Tuning a nanobody against a bacterial YokE-like PH domain

The target, a bacterial YokE-like PH domain-containing protein or one domain of it: MIPRSCKAYYYGGLPFKGTRRKGRLWVEGETLCFNVQEGKGGEKIDLRIPFSKMEKIFLTRDNYYGTDTTLFNLTFQDEDGESFTLRFAPVAIIPRRRIALQKRWFDYLASLISSGGNVSPLSTR

The starting binder, a nanobody (VHH) of 118 residues: EVQLQASGGGLVQPGGSLRLSCAASGIPEGFKAMSWYRQAPGKQREVVATIVTEFVKSYQDSVEGRFTISRDMAKNTVYLQMNSLKPEDTAVYFCNAVEGLGTPEEYWGQGTQVTVSS

Predicted starting complex, target first:
């Protein structure tokens, strides 16, 4: 089941400055998409990671401004085989909905990596 | 020695197109990120676009949809395709590169002038 588009925070792992930057996370075809806003009308980050390039996903717990945060760590290869790790977290205001949302996203992404990149056709909910 | 060579600037009418190139040399492992900056007269230098990989790019809001950053890893060259140019895009454009995560050195090329005028 493909997760619905959601808000997410960027927490790092790429050579961009700043952490805990707001964005939107979704799936488009066989590609994980993440647009990350820069808060003052500045530069956006556009991530379009093919499922076939994803290597590993795991969770870590970090503390940001006194708040424990569960972070997704997605490792992927670029076009030349260099590995990068994207650190992010799907978010929702209501904690129970956030937990369910994060479980859905993690289970989905993990299933893609375990099956070697096999994917079902996109299904909108 | 690290060298960044920017080229492709020129004079163009509004609505026109230009393609900037930045060739990099002198780094054994290559760069982790490459960017285009621009500086208009009397203004501060600002980032226009950044490429980390073909899957990870960044654009300033004012150029999104009009400019495209890309790279040729075999040549350590980054490109900026600039379409639908406006007079406000007039500036000196500079390329920038960031070496490795362990040694976050920034390197700058010489600028290339882009002028958009009737």
């Amino acid at each position: 089941m493909i997760p619905r588009s959601c808000k997410a925070y960027y927490y790092g792992g790429l050579p961009f400055k700043g952490t805990r930057r707001k964005g939107r996370l979704w799936v488009e075809g066989e590609t994980l998409c993440f647009n990350v806003q820069e808060g003052k009308g500045g530069e956006k980050i556009d991530l379009r990671i093919p499922f076939s390039k994803m290597e590993k996903i795991f969770l870590t717990r970090d503390n940001y401004y006194g708040t424990d945060t569960t972070l997704f760590n997605l490792t992927f290869q670029d076009e030349d085989g260099e590995s990068f790790t994207l650190r992010f977290a799907p978010v929702a205001i209501i904690p129970r909905r956030r937990i369910a949302l994060q479980k859905r996203w993690f289970d989905y992404l993990a299933s893609l990596i375990s099956s070697g990149g096999n994917v079902s056709p996109l299904s909108t909910r | 020695e690290v060298q960044l060579q920017a080229s492709g600037g020129g004079l163009v009418q509004p609505g026109g197109s230009l393609r900037l190139s930045c060739a990099a040399s002198g780094i054994p492992e290559g760069f982790k990120a490459m960017s285009w900056y621009r500086q208009a007269p009397g203004k501060q230098r600002e980032v226009v676009a950044t490429i980390v990989t073909e899957f990870v790019k960044s654009y300033q809001d004012s150029v999104e949809g009009r400019f495209t950053i890309s790279r040729d890893m075999a040549k350590n060259t980054v490109y900026l395709q600039m379409n639908s140019l406006k007079p406000e895009d007039t500036a000196v454009y500079f390329c920038n590169a960031v070496e490795g995560l362990g040694t976050p050195e920034e390197y700058w090329g010489q600028g290339t002038q882009v002028t958009v005028s009737s």

Residues are numbered sequentially along each chain, without an antibody numbering scheme. All structures and binding effects here come from computation, not experiment.

The site centers on a target strand running from Lys44 to Pro50. The binder's CDR2 lies alongside it, with Phe55, Lys57 and Tyr59 making backbone hydrogen bonds to target Arg48, Asp46 and Lys44, as neighboring strands do in a sheet. Nearby, the target offers a nonpolar patch around Pro15, Phe16 and Phe84, and an acidic cluster of Asp78, Glu79, Asp80 and Glu82. Each variant is built on the best design so far, called the template, and compared with it.

1. The verdict on V56I/S58Q is a large loss in predicted affinity. In CDR2, binder Val56 sits against target Phe16, Leu47 and Phe76, and isoleucine keeps those contacts while reaching Leu14. Binder Ser58 hydrogen-bonds to target Glu43 and the backbone of Lys44, whereas glutamine touches both residues but bonds to neither. Lost hydrogen bonds or added bulk could be responsible, and the two mutations cannot be judged separately.

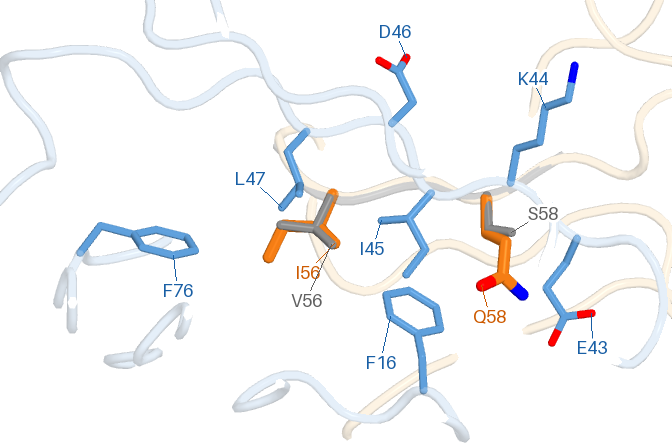
V56I/S58Q near target Phe16, Glu43, Lys44 and Leu47, with old side chains in gray, new ones in orange and target residues in blue. In every panel, a dashed line is a polar contact in that particular model; the discussion ignores those that don't recur across predictions.

2. With F55Y/S58D, the binder's modelled hold on the target loosens sharply. In the template, binder Phe55 rests against target Ile49, Pro50, Lys53 and Asp78. The variant has no reliable pose, so its contacts cannot be read. Aspartate at 58 would put a negative charge beside target Glu43, which is a plausible problem, but the tyrosine may also contribute.

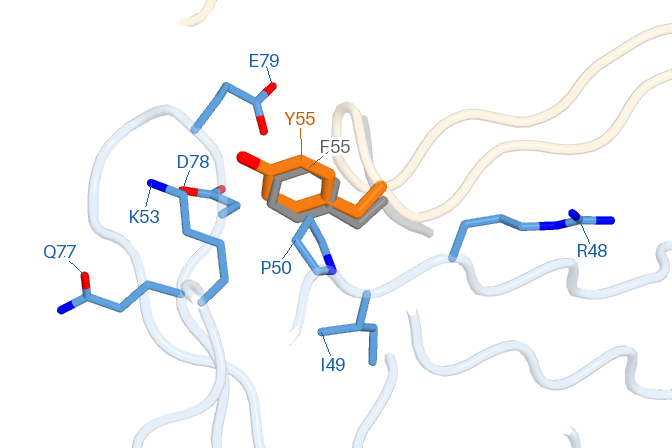
F55Y beside target Ile49, Pro50, Lys53 and Asp78.

3. The V56A variant is predicted to bind more tightly than the template. Alanine gives up valine's contacts with target Leu47 and Phe76 and keeps only Phe16, while binder Asp61 gains packing against target Lys44. Removing nonpolar contact usually costs affinity, but here a smaller side chain may let the paired strands settle together more comfortably. V56A joins the template.

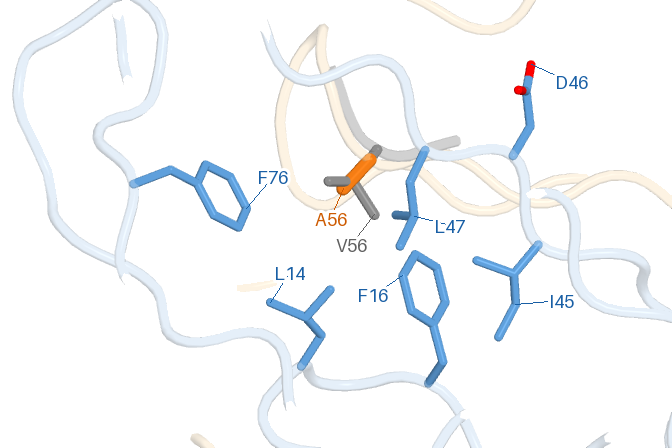
V56A among target Leu14, Phe16, Leu47 and Phe76.

4. When you put K57I into the binder, predicted affinity falls steeply. Position 57 in CDR2 makes a backbone hydrogen bond to target Asp46, and that bond survives the swap. Further along, binder Glu54 loses its backbone hydrogen bond to target Glu79. Removing a positive charge near an acidic surface may hurt, but the contacts do not readily explain so large a drop.

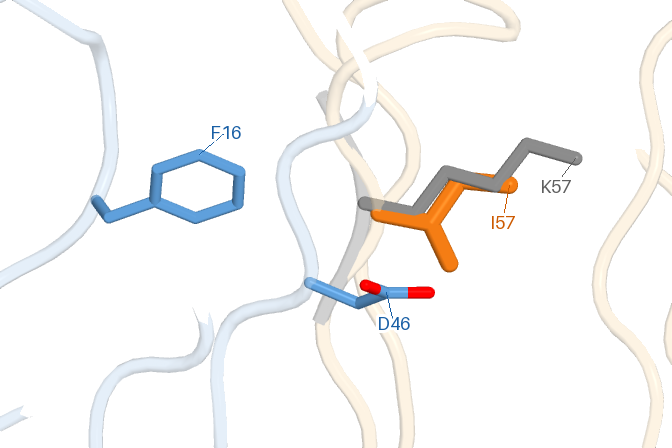
K57I with target Asp46 and Phe16.

5. K32D is classed as affinity-reducing in the prediction. Binder Lys32, in CDR1, forms a salt bridge with target Glu82. Aspartate replaces that attraction with two negative charges close together, which is the likely reason for the loss.

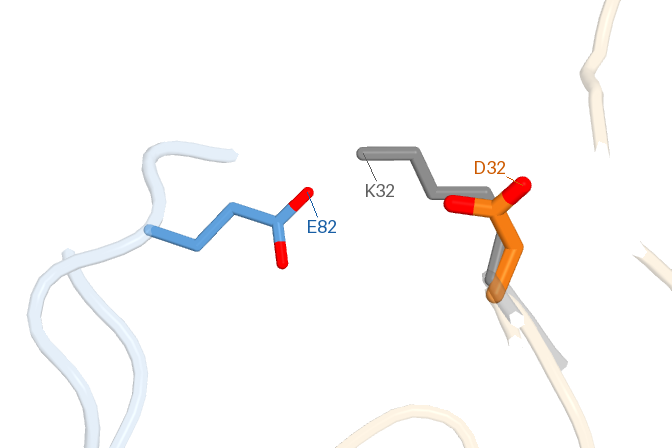
K32D and target Glu82.

6. For K32P/E54F, the computed verdict is a heavy loss. The variant finds no dependable pose. Proline cannot make binder Lys32's salt bridge to target Glu82, and it restricts the CDR1 backbone. Phenylalanine replaces binder Glu54, which packs against target Glu79 and makes a backbone hydrogen bond with it despite their matching charges. Any relief from that repulsion is evidently not enough, though the blame cannot be divided between the mutations.

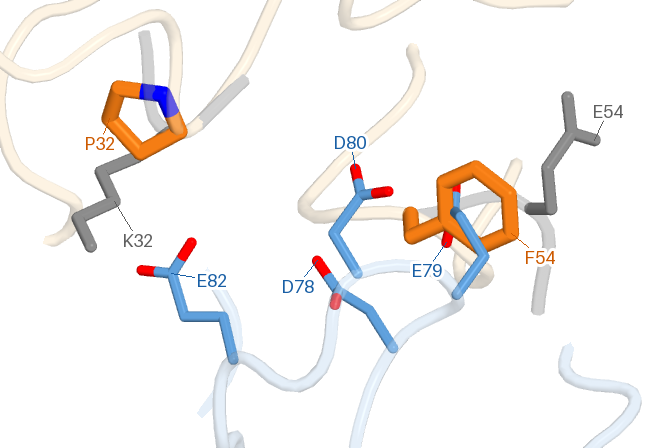
K32P/E54F laid onto the template's pose, near target Asp78, Glu79, Asp80 and Glu82.

7. With S58K, the predicted grip on the target becomes much weaker. In the current template, binder Ser58 touches target Phe16, Glu43 and Ile45 and hydrogen-bonds to Glu43. Lysine turns that bond into a salt bridge and also touches target Lys44. Elsewhere, binder Phe55 picks up target Phe76, and binder Asp61 stops packing against Lys44. The charge pairing looks attractive, but a long side chain probably fits poorly where the strands run so close.

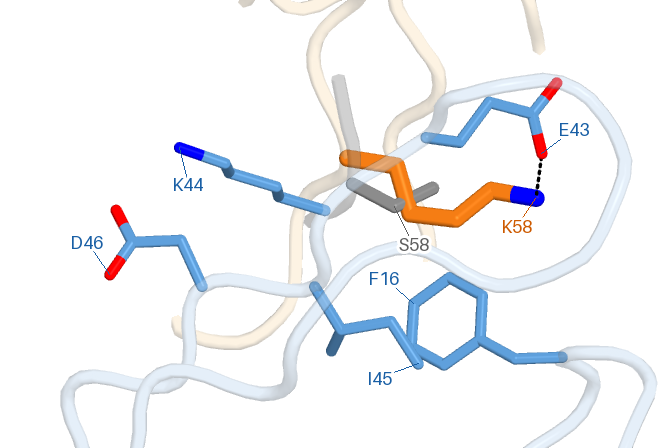
S58K beside target Phe16, Glu43, Lys44 and Ile45.

8. The S58T variant is expected to bind less tightly than the template. Threonine keeps serine's hydrogen bond to target Glu43 and adds contact with Lys44, but binder Thr50 loses touch with target Phe16. Since the hydroxyl is still there, the extra methyl group is the natural suspect, suggesting very little spare room at 58.

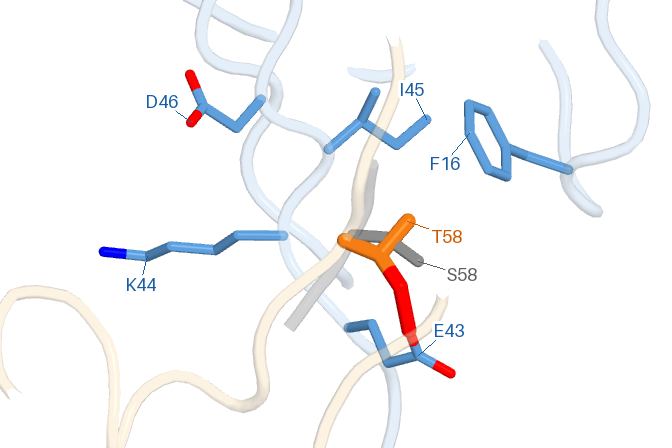
S58T with target Phe16, Glu43, Lys44 and Ile45.

9. Put E54D/S58R into the binder and modelled affinity drops a long way. The shorter aspartate at 54 stays near the like charge of target Glu79 but loses the backbone hydrogen bond to it. Arginine at 58 gives up the hydrogen bond to target Glu43 and forms a salt bridge with Glu38, while binder Asp61 loses its own salt bridge to target Lys44. Crowding at 58 would fit the earlier variants, although E54D may share the cost.

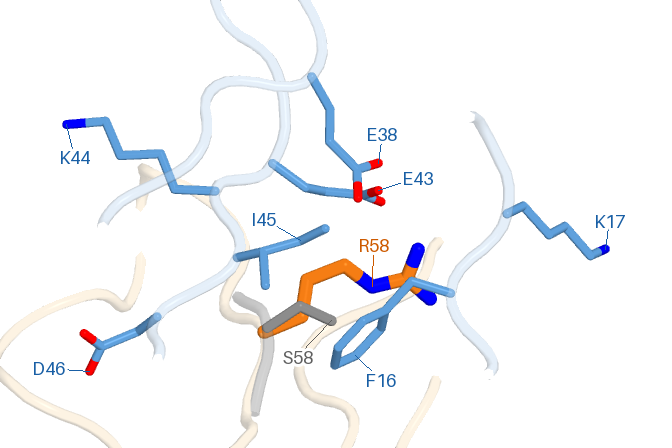
S58R among target Phe16, Glu38, Glu43 and Lys44.

10. F55L comes out as strongly affinity-reducing in the model. Leucine preserves the backbone pairing with target Arg48 and still touches Pro50 and Lys53, but it trades contacts with Ile49 and Asp78 for Arg48 and Phe76. Both side chains are nonpolar, so shape probably matters: a flat aromatic ring may cover this spot better than a branched chain.

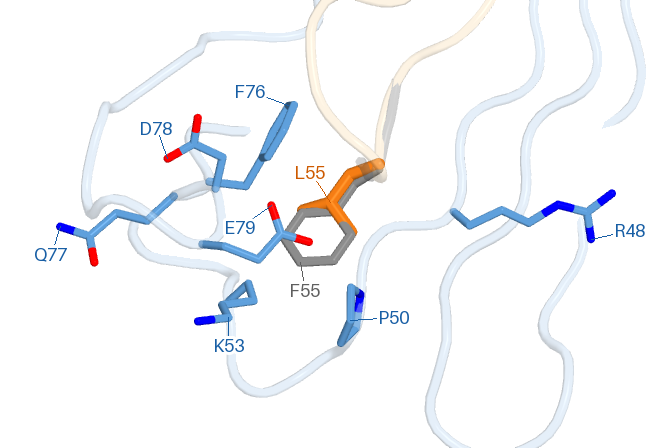
F55L near target Arg48, Pro50, Lys53 and Phe76.

11. The predicted verdict for S58V is a large loss. Valine touches target Phe16, Glu43 and Ile45, as serine does, but cannot hydrogen-bond to Glu43. As with threonine, binder Thr50 loses contact with target Phe16. Valine has roughly threonine's branched shape without its hydroxyl, so it may suffer the same crowding with no polar bond to compensate.

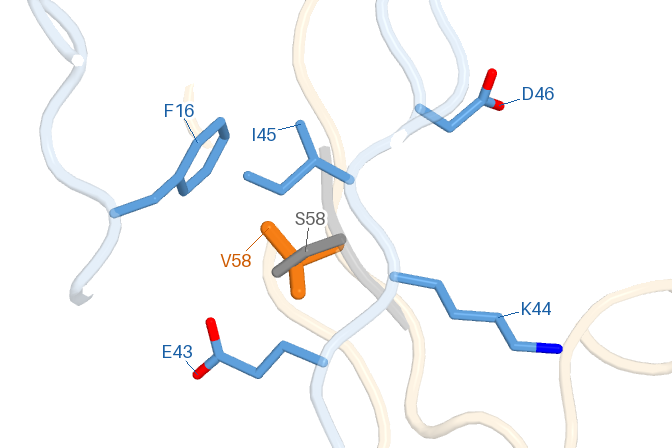
S58V against target Phe16, Glu43 and Ile45.

12. With S58A, the binder's computed hold on the target tightens. Alanine keeps the contacts with target Phe16, Glu43 and Ile45. It cannot make serine's hydrogen bond to Glu43, but binder Thr50 gains a backbone hydrogen bond with that residue. The serine hydroxyl therefore appears dispensable, and small size is the simplest account of the results at 58. S58A is carried forward alongside V56A.

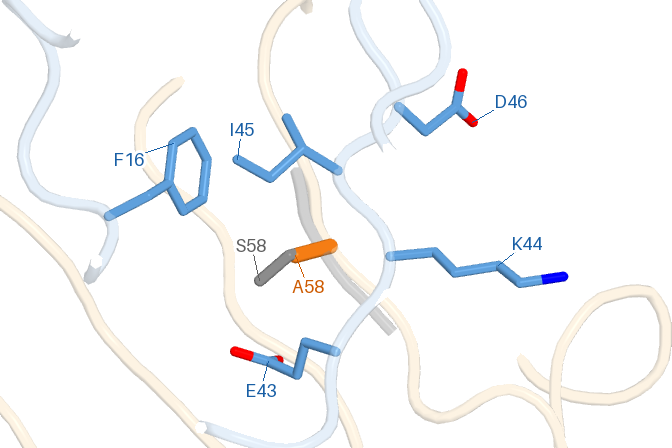
S58A next to target Phe16, Glu43 and Ile45.

13. The G30R/F55Y variant is predicted to bind about as tightly as the template. Binder Gly30 in CDR1 has no consistent target contact, while arginine forms salt bridges with target Asp78, Asp80 and Glu82. Tyrosine at 55 reproduces the contacts of phenylalanine. The mutations may each do little, or their effects may cancel. The tolerance of tyrosine here also points toward S58D as the trouble in variant 2. The template stays as it is.

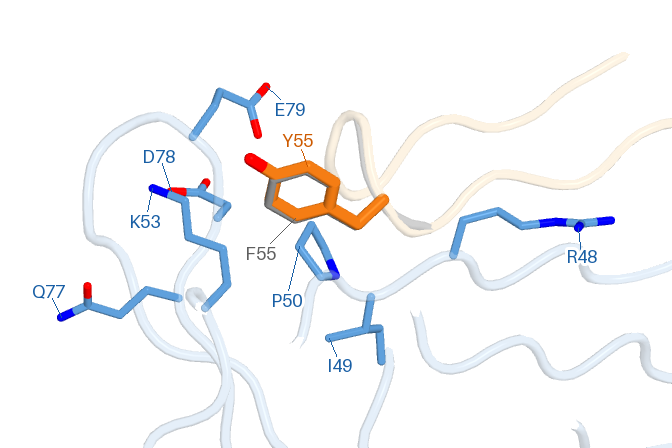
F55Y with target Arg48, Ile49, Pro50, Lys53 and Asp78.

14. When you put G30R/A33Y into the binder, predicted affinity rises. Arginine again reaches the target's acidic cluster from a position that had no lasting contact, bridging to Asp78 and Asp80 and packing against Glu82. Also in CDR1, Ala33 only grazes target Pro15, whereas tyrosine packs against it, a common pairing of aromatic and proline rings. In exchange, binder Lys32 loses its salt bridge to target Glu82, and binder Thr50 and Ala58 lose contact with target Phe16 and Ile45, respectively. Neither mutation is tested alone, so the gain belongs to the pair, and both enter the template.

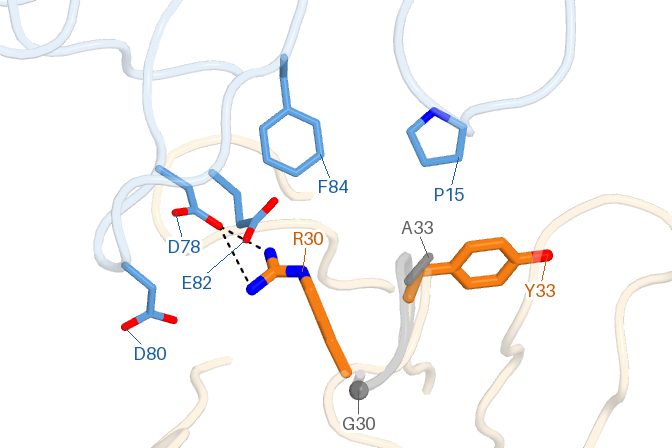
G30R/A33Y near target Pro15, Asp78, Asp80 and Glu82.

15. A56Y is classed as strongly affinity-reducing by the calculation. Binder Ala56 touches only target Phe16. Tyrosine adds packing against target Tyr10, Leu14, Ile45 and Leu47, plus a hydrogen bond to Tyr10. Together with the gain from V56A, this suggests that bulk at 56 disturbs the fit by more than the extra contacts repay.

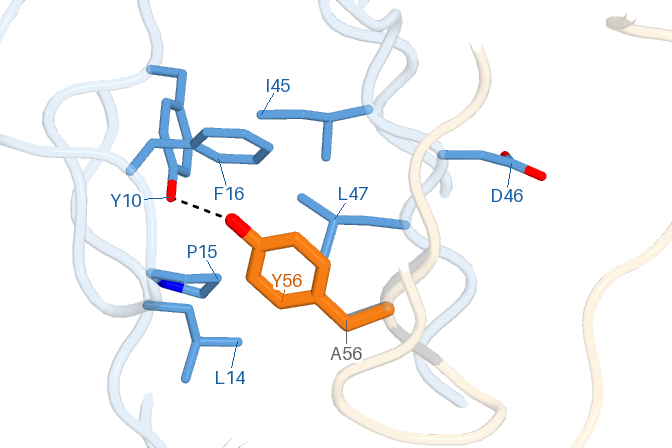
A56Y among target Tyr10, Leu14, Phe16, Ile45 and Leu47.

The best design overall is variant 14, which carries G30R/A33Y/V56A/S58A. Its interface is modelled with confidence, and it is predicted to bind far better than the starting nanobody.

Its sequence: EVQLQASGGGLVQPGGSLRLSCAASGIPERFKYMSWYRQAPGKQREVVATIVTEFAKAYQDSVEGRFTISRDMAKNTVYLQMNSLKPEDTAVYFCNAVEGLGTPEEYWGQGTQVTVSS

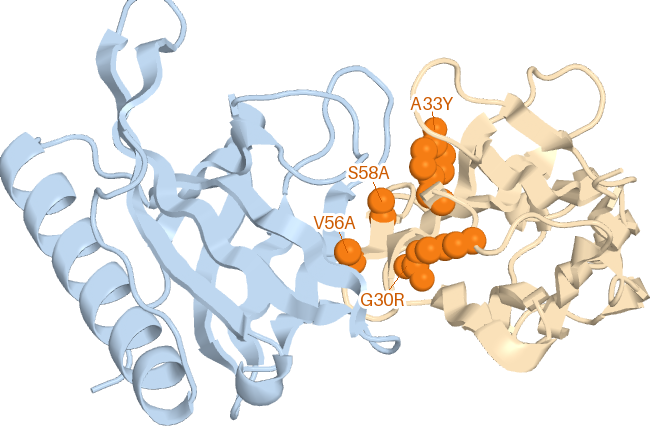
The final complex, with the target in pale blue, the binder in pale orange and the side chains that differ from the start as orange spheres.

For this target, the predictions favor a CDR2 that lies close along the Lys44 to Arg48 strand, paired through the backbones of binder residues 55, 57 and 59. Positions 56 and 58, both against target Phe16, do best as alanine. Position 55 favors an aromatic ring by target Pro50 and Lys53, and lysine is preferred to isoleucine at 57. Binder Glu54 is worth keeping for now, though it is only ever changed alongside another residue.

Around that core, the favored design meets the target's acidic cluster with binder Arg30 and framework Arg71, and covers target Pro15 with Tyr33, Lys32 and Val52. Framework Asp61 and Glu64 form salt bridges with target Lys44. The predictions argue against a negative charge at binder position 32, leucine at 55, and bulky or branched side chains at 56 and 58, even when they offer a new salt bridge or hydrogen bond.